# A helical minibinder against an aphid 14-3-3 protein

The starting design is a 63-residue, three-helix minibinder, and its target is a 14-3-3 domain-containing protein from Aphidinae.

Target sequence: MSNNLIKANTSMALGQYNSAVKYFKAYMDESPDIPLSKEVFNLLSKAYNHLSYDKRNCIRELEAYLESLQDSDLERIEAITSLLDETRNDLISMCTEVVTIIDNHLLEKVEEIGEKVLIYNMKGDYYRYMWEANNSDATCKKATQAYNEAMSICQWNFKPTDPYLLQIALNLTTHLNNTNNTDSAIVVLKSVIQDAQEDDIESYDFLKKSYVELFLKYLNECLVRFQIIHNQKIIELIENYVPQESLVDDVITRRQG

Starting design: MDEEEKEGVKKLVEDMLKIVKEEIEKGNDSDVFYQILNKLLQIVYEYEFDYGEEIFDYFDKLN

Predicted starting complex, target first:
Amino acid sequence: MSNNLIKANTSMALGQYNSAVKYFKAYMDESPDIPLSKEVFNLLSKAYNHLSYDKRNCIRELEAYLESLQDSDLERIEAITSLLDETRNDLISMCTEVVTIIDNHLLEKVEEIGEKVLIYNMKGDYYRYMWEANNSDATCKKATQAYNEAMSICQWNFKPTDPYLLQIALNLTTHLNNTNNTDSAIVVLKSVIQDAQEDDIESYDFLKKSYVELFLKYLNECLVRFQIIHNQKIIELIENYVPQESLVDDVITRRQG
Amino acid sequence: MDEEEKEGVKKLVEDMLKIVKEEIEKGNDSDVFYQILNKLLQIVYEYEFDYGEEIFDYFDKLN
Repeated sequence: MSNNLIKANTSMALGQYNSAVKYFKAYMDESPDIPLSKEVFNLLSKAYNHLSYDKRNCIRELEAYLESLQDSDLERIEAITSLLDETRNDLISMCTEVVTIIDNHLLEKVEEIGEKVLIYNMKGDYYRYMWEANNSDATCKKATQAYNEAMSICQWNFKPTDPYLLQIALNLTTHLNNTNNTDSAIVVLKSVIQDAQEDDIESYDFLKKSYVELFLKYLNECLVRFQIIHNQKIIELIENYVPQESLVDDVITRRQG
Repeated sequence: MDEEEKEGVKKLVEDMLKIVKEEIEKGNDSDVFYQILNKLLQIVYEYEFDYGEEIFDYFDKLN
């Protein structure tokens, strides 16, 4: 067993996730042509889940703190703004590491369909986190593209109630809603829910049936929420509509002239 | 956010987490639990529920 893999596994057991990813990366660099085992992939994913969750919460807390400061407290505002920028850049760098690992070490080597779905979902997740920090349209599109790829694989290979499909559908539609594409999120959700409701799950074991039923309930609640959001946007557009009277007058004048 | 909707989502998270915790404590070590916990973590983050540490505790019990 590789020295770096031993150090990575030990770091995971000690909760030292920064060290763990350092040694996982070194391990992957030792044998770049060898696919990662499912176990190592899961551990790597777990380590980055810890790190990204902590960093995203830190950003949220810094944003709230900055909002609480009096406008006159210029020194704290400047310091906290700088710290927030640093923390956002740290998250972007971490997410870039993850998608680079996916592109360079995982996607071309994976053969199993379920693993490929998980890798594309992970790519979508980390581009989404990156988008939350940088608001880049390019990053937003890359997240959507990765989720769409995962979703496409699921739709061709799995039943409509497959747990992977339902999870990907949630990730994709949540991202679409958060990026001002709520109408697209609604279309996808309606299709996923309808297909799942037509599938027969009575033969599933207790765990799988429980997961599907609870997750479909959550997807339906998301659909209701997204419909409310979309309807509010439509109402706001109607209330703010300004007729183009100059265009109408131009048409009438041309006909008369 | 609507308080009734937030409470409904919280109930779903609690129900799902209860099922997963019971199965993990029985010694069931399935990839599906890893995926469920990961998804619950994302929902907990989005809604700012106070279940993040608990979810990570069960993540750490899975291999």

Binder helix 1 lays Val9, Leu12 and Met16 along a largely hydrophobic face formed by target Tyr211, Leu214 and Tyr218. Helix 2 supplies most of the contacts, many of them polar, and helix 3 rests Phe56 against target Asn49, His50 and Tyr53. Salt bridges link binder Glu5, Asp31 and Glu48 to target Arg225, Lys38 and Arg60, respectively.

All structures and outcomes here are computed predictions about the interface, not measurements. Each mutant is made from the baseline, the best design so far, and compared with it.

## Phe33Thr

Versus the baseline, Phe33Thr is predicted to be about as good a binder. The helix 2 phenylalanine leans on target Leu207, which threonine only grazes. Binder Glu23 and Ile36 now meet that leucine, perhaps compensating, although some packing is lost elsewhere. Phe33 stays.

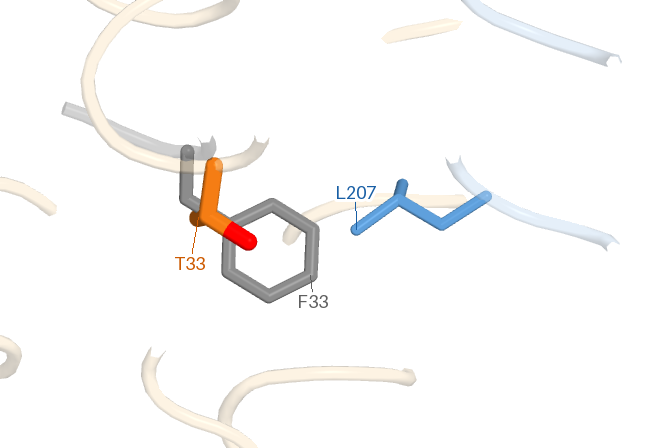
Phe33Thr beside target Leu207, with the old side chain gray, the new one orange and the target's residues blue. In every panel, a dashed line is a polar contact in that particular model; the text goes by what most predictions agree on, which may be fewer bonds.

## Met16Lys

The predicted effect of Met16Lys is a far looser hold on the target. Methionine lies against target Tyr211 and Leu214, whereas the lysine mutant cannot be placed reliably. The two side chains are similar in length, so the likely cost is burying a charge on a hydrophobic surface. Met16 is kept.

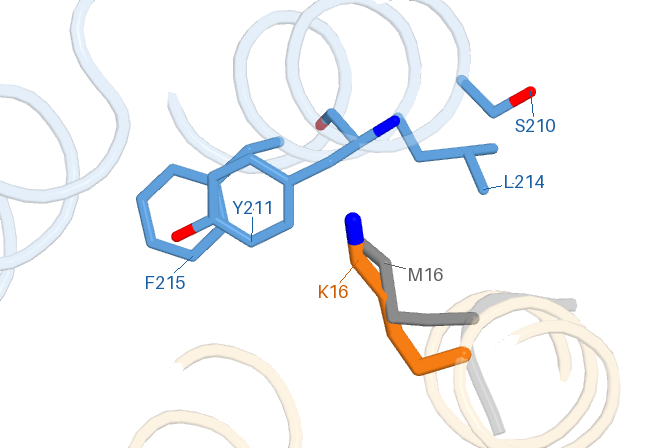
Met16Lys laid onto the baseline pose, with target Ser210, Tyr211, Leu214 and Phe215.

## Asn63His

Modelling estimates that Asn63His leaves binding essentially unchanged. The binder's terminal asparagine has no steady partner, and histidine merely brushes target Asn42, probably too lightly to matter. The mutation is not carried forward.

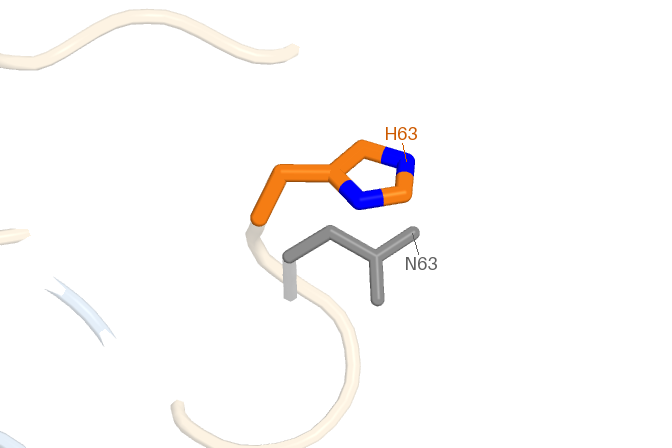
Asn63His, with no target residue near enough to be drawn.

## Tyr47Leu

Taken alone, Tyr47Leu is expected to bind less tightly than the baseline. The helix 2 tyrosine hydrogen-bonds to target Arg225, which a leucine side chain cannot do. That loss is a plausible cause, though the mutant's position on the target is uncertain. Tyr47 remains.

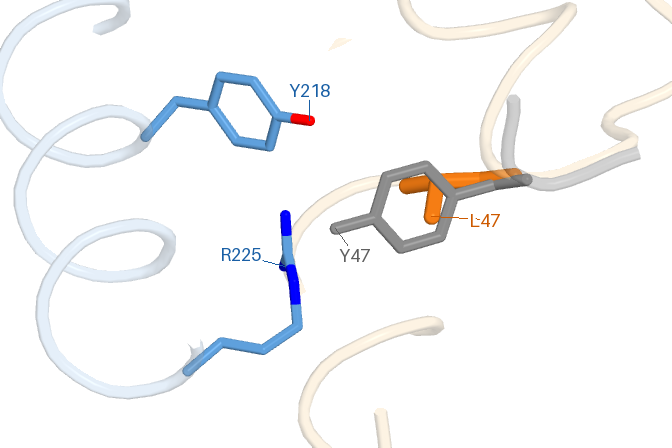
Tyr47Leu with target Tyr218 and Arg225.

## Leu12Met

Relative to the baseline, Leu12Met makes the modelled interaction neither appreciably stronger nor weaker. Both side chains reach from helix 1 to target Leu214, Lys217 and Tyr218, suggesting that one medium-sized hydrophobic residue can stand in for another here. The baseline keeps leucine.

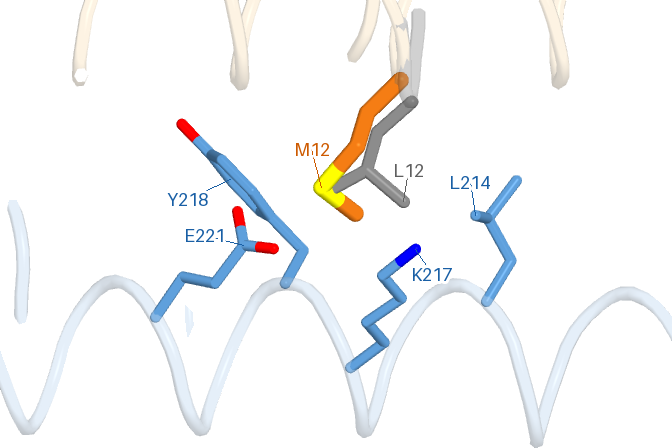
Leu12Met among target Leu214, Lys217, Tyr218 and Glu221.

## Gly8Arg

In the computed complex, Gly8Arg binds far more favorably than the baseline. Glycine hardly reaches target Glu221 from helix 1, while arginine lies against it and forms a salt bridge. Binder Val9 also gains contact with that glutamate, although binder Gln42 loses a hydrogen bond to target Asp125.

The new charge pair probably drives the gain, and replacing a flexible glycine may also steady the helix. This mutant becomes the baseline.

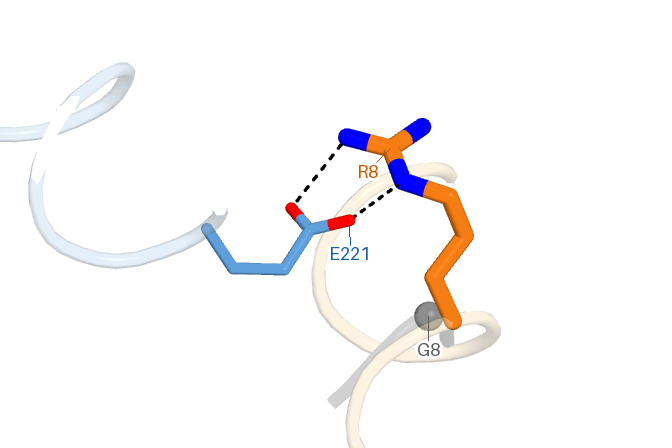
Gly8Arg with target Glu221.

## Tyr34Met

Against the new baseline, Tyr34Met is predicted to be a roughly equal binder. The helix 2 tyrosine rests on target Asn42, and methionine touches both that residue and target Lys46. Nearby, binder Lys39 exchanges hydrogen-bond partners. The ring appears dispensable, but replacing it brings no advantage, and Tyr34 stays.

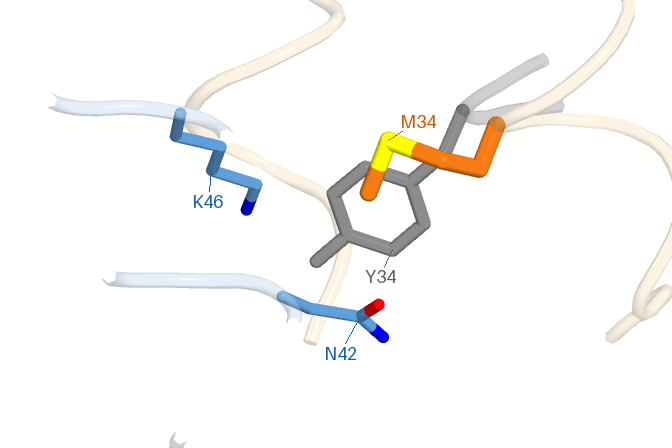
Tyr34Met beside target Asn42 and Lys46.

## Ile19Gly

With Ile19Gly, the binder's computed hold is much looser. Isoleucine sits against target Ser210, and without it the prediction settles on no dependable arrangement. Glycine removes the side chain and tends to destabilize helices, so the damage may extend to helix 1 itself. Ile19 is retained.

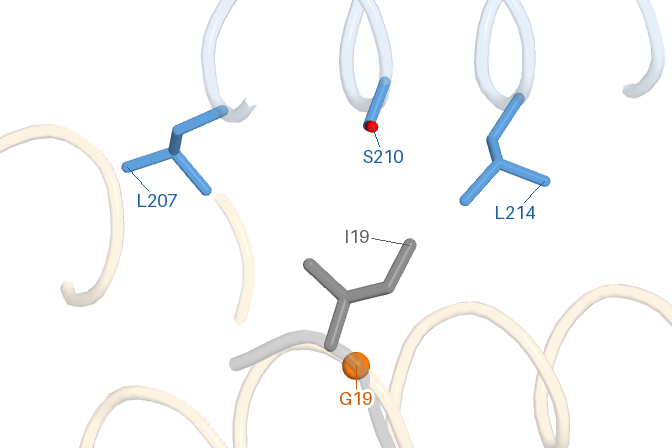
Ile19Gly near target Leu207, Ser210 and Leu214.

## Ile43Thr

The model estimates that Ile43Thr greatly diminishes binding. The helix 2 isoleucine presses against target Tyr218, and threonine keeps that contact while adding a hydrogen bond. However, binder Tyr47 loses its packing on the same ring, and binder Val9 parts from target Glu221. The new bond apparently cannot repay the loss of hydrophobic bulk, and the mutation is dropped.

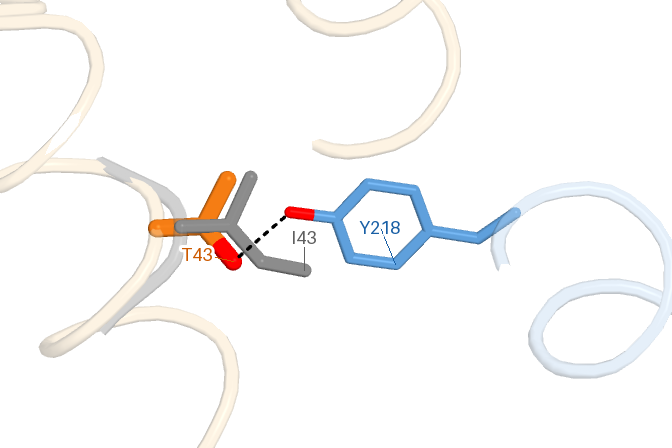
Ile43Thr with target Tyr218.

## Asp31Glu

On its own, Asp31Glu is expected to bind about as tightly as the baseline. Either acid forms a salt bridge from helix 2 to target Lys38, whose flexibility probably accommodates the extra methylene. Binder Met16 loses contact with target Tyr211 at no evident cost. Asp31 stays.

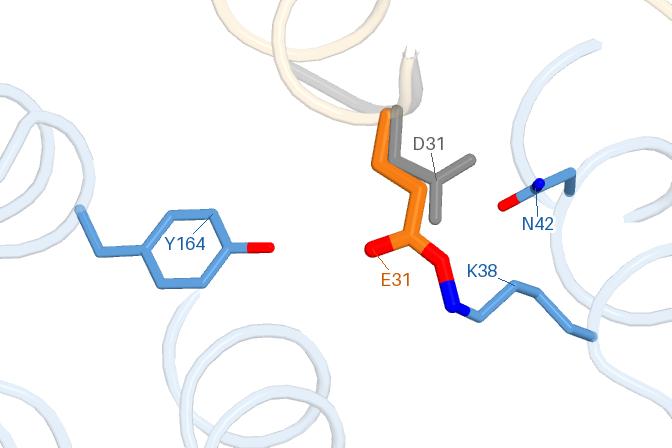
Asp31Glu with target Lys38, Asn42 and Tyr164.

## Val32Leu

Compared with the baseline, Val32Leu makes the predicted interaction much stronger. Valine on helix 2 meets target Pro163, and leucine preserves this contact while extending to target Lys208. The longer side chain seems to fill space that valine leaves open, and leucine is also generally better suited to a helix. Leu32 joins Arg8 in the baseline.

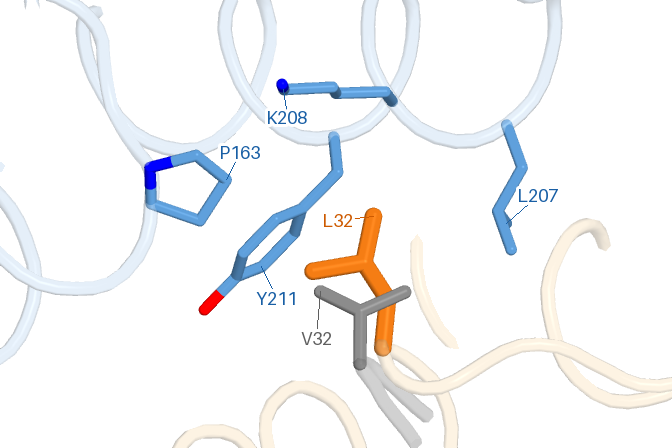
Val32Leu among target Pro163, Leu207, Lys208 and Tyr211.

## Leu12Lys

In the modelled complex, Leu12Lys binds far less favorably than the baseline. Leucine nestles against target Lys217 and Tyr218, but no trustworthy placement emerges for the mutant. Since methionine is tolerated here, the likely problem is a positive charge in a nonpolar contact beside the target's own lysine. Leu12 is kept.

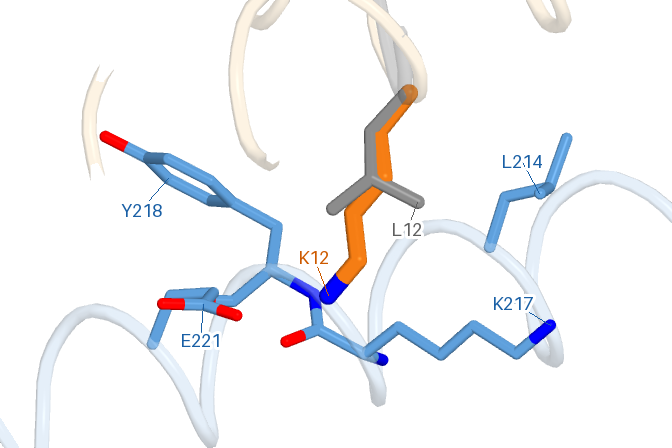
Leu12Lys laid onto the baseline pose, with target Leu214, Lys217, Tyr218 and Glu221.

## Glu48Leu

Versus the baseline, Glu48Leu is predicted to be a much weaker binder. From the loop after helix 2, glutamate lies along target Arg60 and pairs with its charge. Leucine cannot make this salt bridge, which may explain the result, although the mutant's binding geometry is unresolved. Glu48 remains.

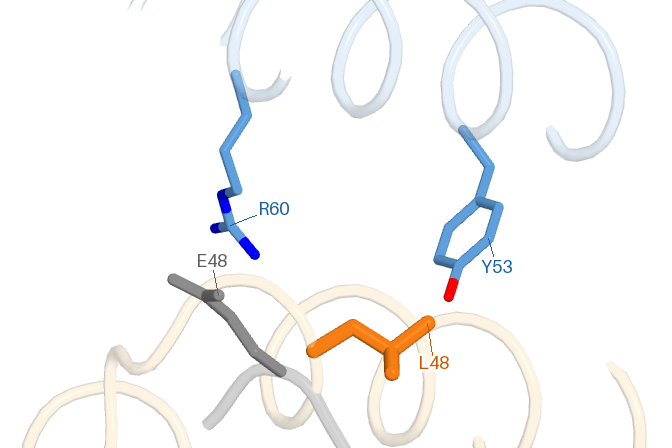
Glu48Leu laid onto the baseline pose, with target Tyr53 and Arg60.

## Lys39Phe

The computed effect of Lys39Phe is a tighter hold on the target. Lysine, midway along helix 2, contacts target Gln167 and Phe215 and hydrogen-bonds to target Asn171. Phenylalanine gives up that bond and settles among target Leu170, Tyr211, Phe215 and Tyr218, a cluster that plausibly suits a nonpolar ring better than a charge.

Binder Leu12, Glu23 and Leu32 also gain packing on target Leu214, Phe206 and Leu207, respectively, while binder Arg8 loses packing on target Glu221 but keeps its salt bridge. Phe39 is carried into the baseline.

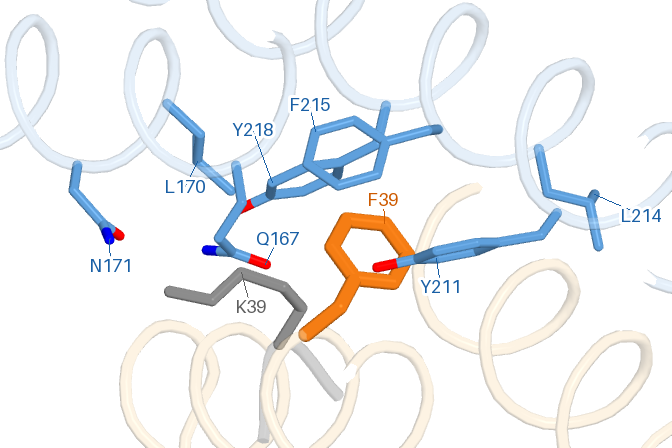
Lys39Phe among target Gln167, Leu170, Asn171, Tyr211, Leu214, Phe215 and Tyr218.

## Ile43His

Modelling indicates that Ile43His sharply diminishes binding. Histidine retains isoleucine's contact with target Tyr218, hydrogen-bonds to it and also reaches target Leu170. Other contacts form elsewhere, but binder Leu12 and Leu32 come away from target Leu214 and Tyr211, respectively. As with threonine, a polar group seems poorly suited to this site even when it finds a partner. Ile43 stays.

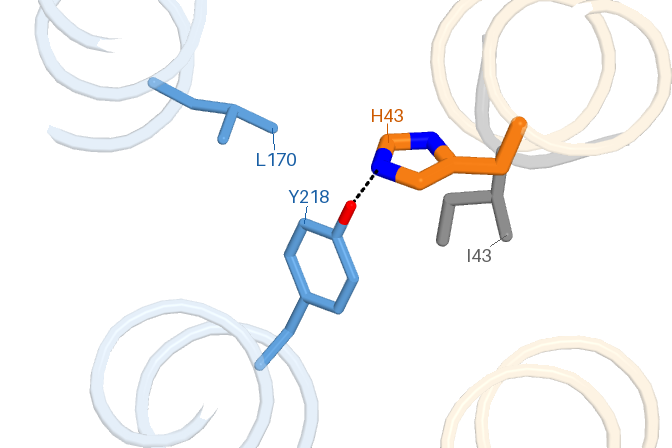
Ile43His with target Leu170 and Tyr218.

## Phe39His

Taken alone, Phe39His is expected to bind less tightly than the baseline. Histidine still touches target Tyr211 and Phe215, hydrogen-bonding to the former, but lacks phenylalanine's contacts with target Leu170 and Tyr218. Together with the lysine comparison, this suggests that filling the cluster with nonpolar surface matters more than a hydrogen bond. Phe39 is retained.

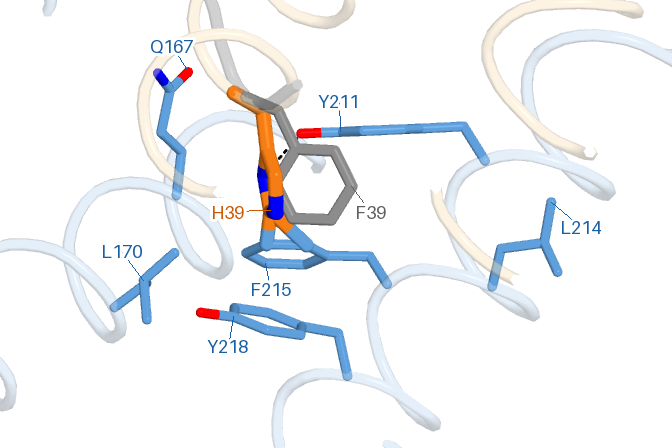
Phe39His among target Gln167, Leu170, Tyr211, Leu214, Phe215 and Tyr218.

## Gly8Arg + Val32Leu + Lys39Phe

The best design overall carries Gly8Arg + Val32Leu + Lys39Phe. It is predicted to bind far better than the starting design, and its interface is modelled with confidence.

Final design: MDEEEKERVKKLVEDMLKIVKEEIEKGNDSDLFYQILNFLLQIVYEYEFDYGEEIFDYFDKLN

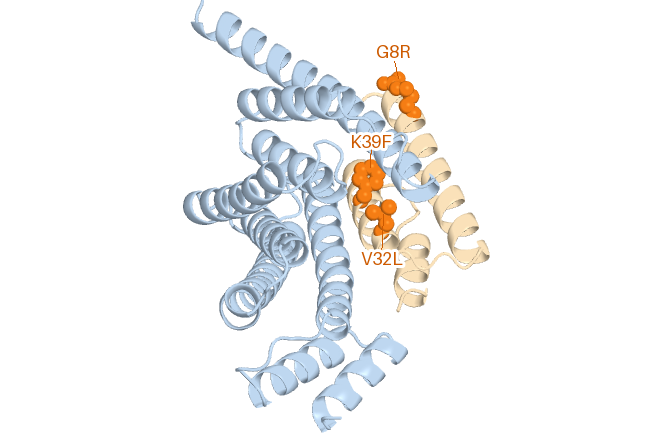
The whole final complex, with the target pale blue, the binder pale orange and the side chains of Gly8Arg + Val32Leu + Lys39Phe as orange spheres.

## What this target wants from a binder

The predictions favor hydrophobic side chains facing the target surface from Leu207 to Tyr218. On the binder, that means leucine or methionine at 12, methionine at 16, isoleucine at 19 and 43, leucine rather than valine at 32, and a nonpolar aromatic ring at 39.

Around this core they favor matched polar partners: binder Arg8 for target Glu221, binder Glu48 for target Arg60, and binder Tyr47 for target Arg225. Either acid serves at binder position 31, and positions 33, 34 and 63 each tolerate the one replacement tried.

The changes they disfavor are a positive charge at 12 or 16, glycine at 19, leucine in place of the polar partners at 47 or 48, and trading nonpolar packing at 39 or 43 for a hydrogen bond.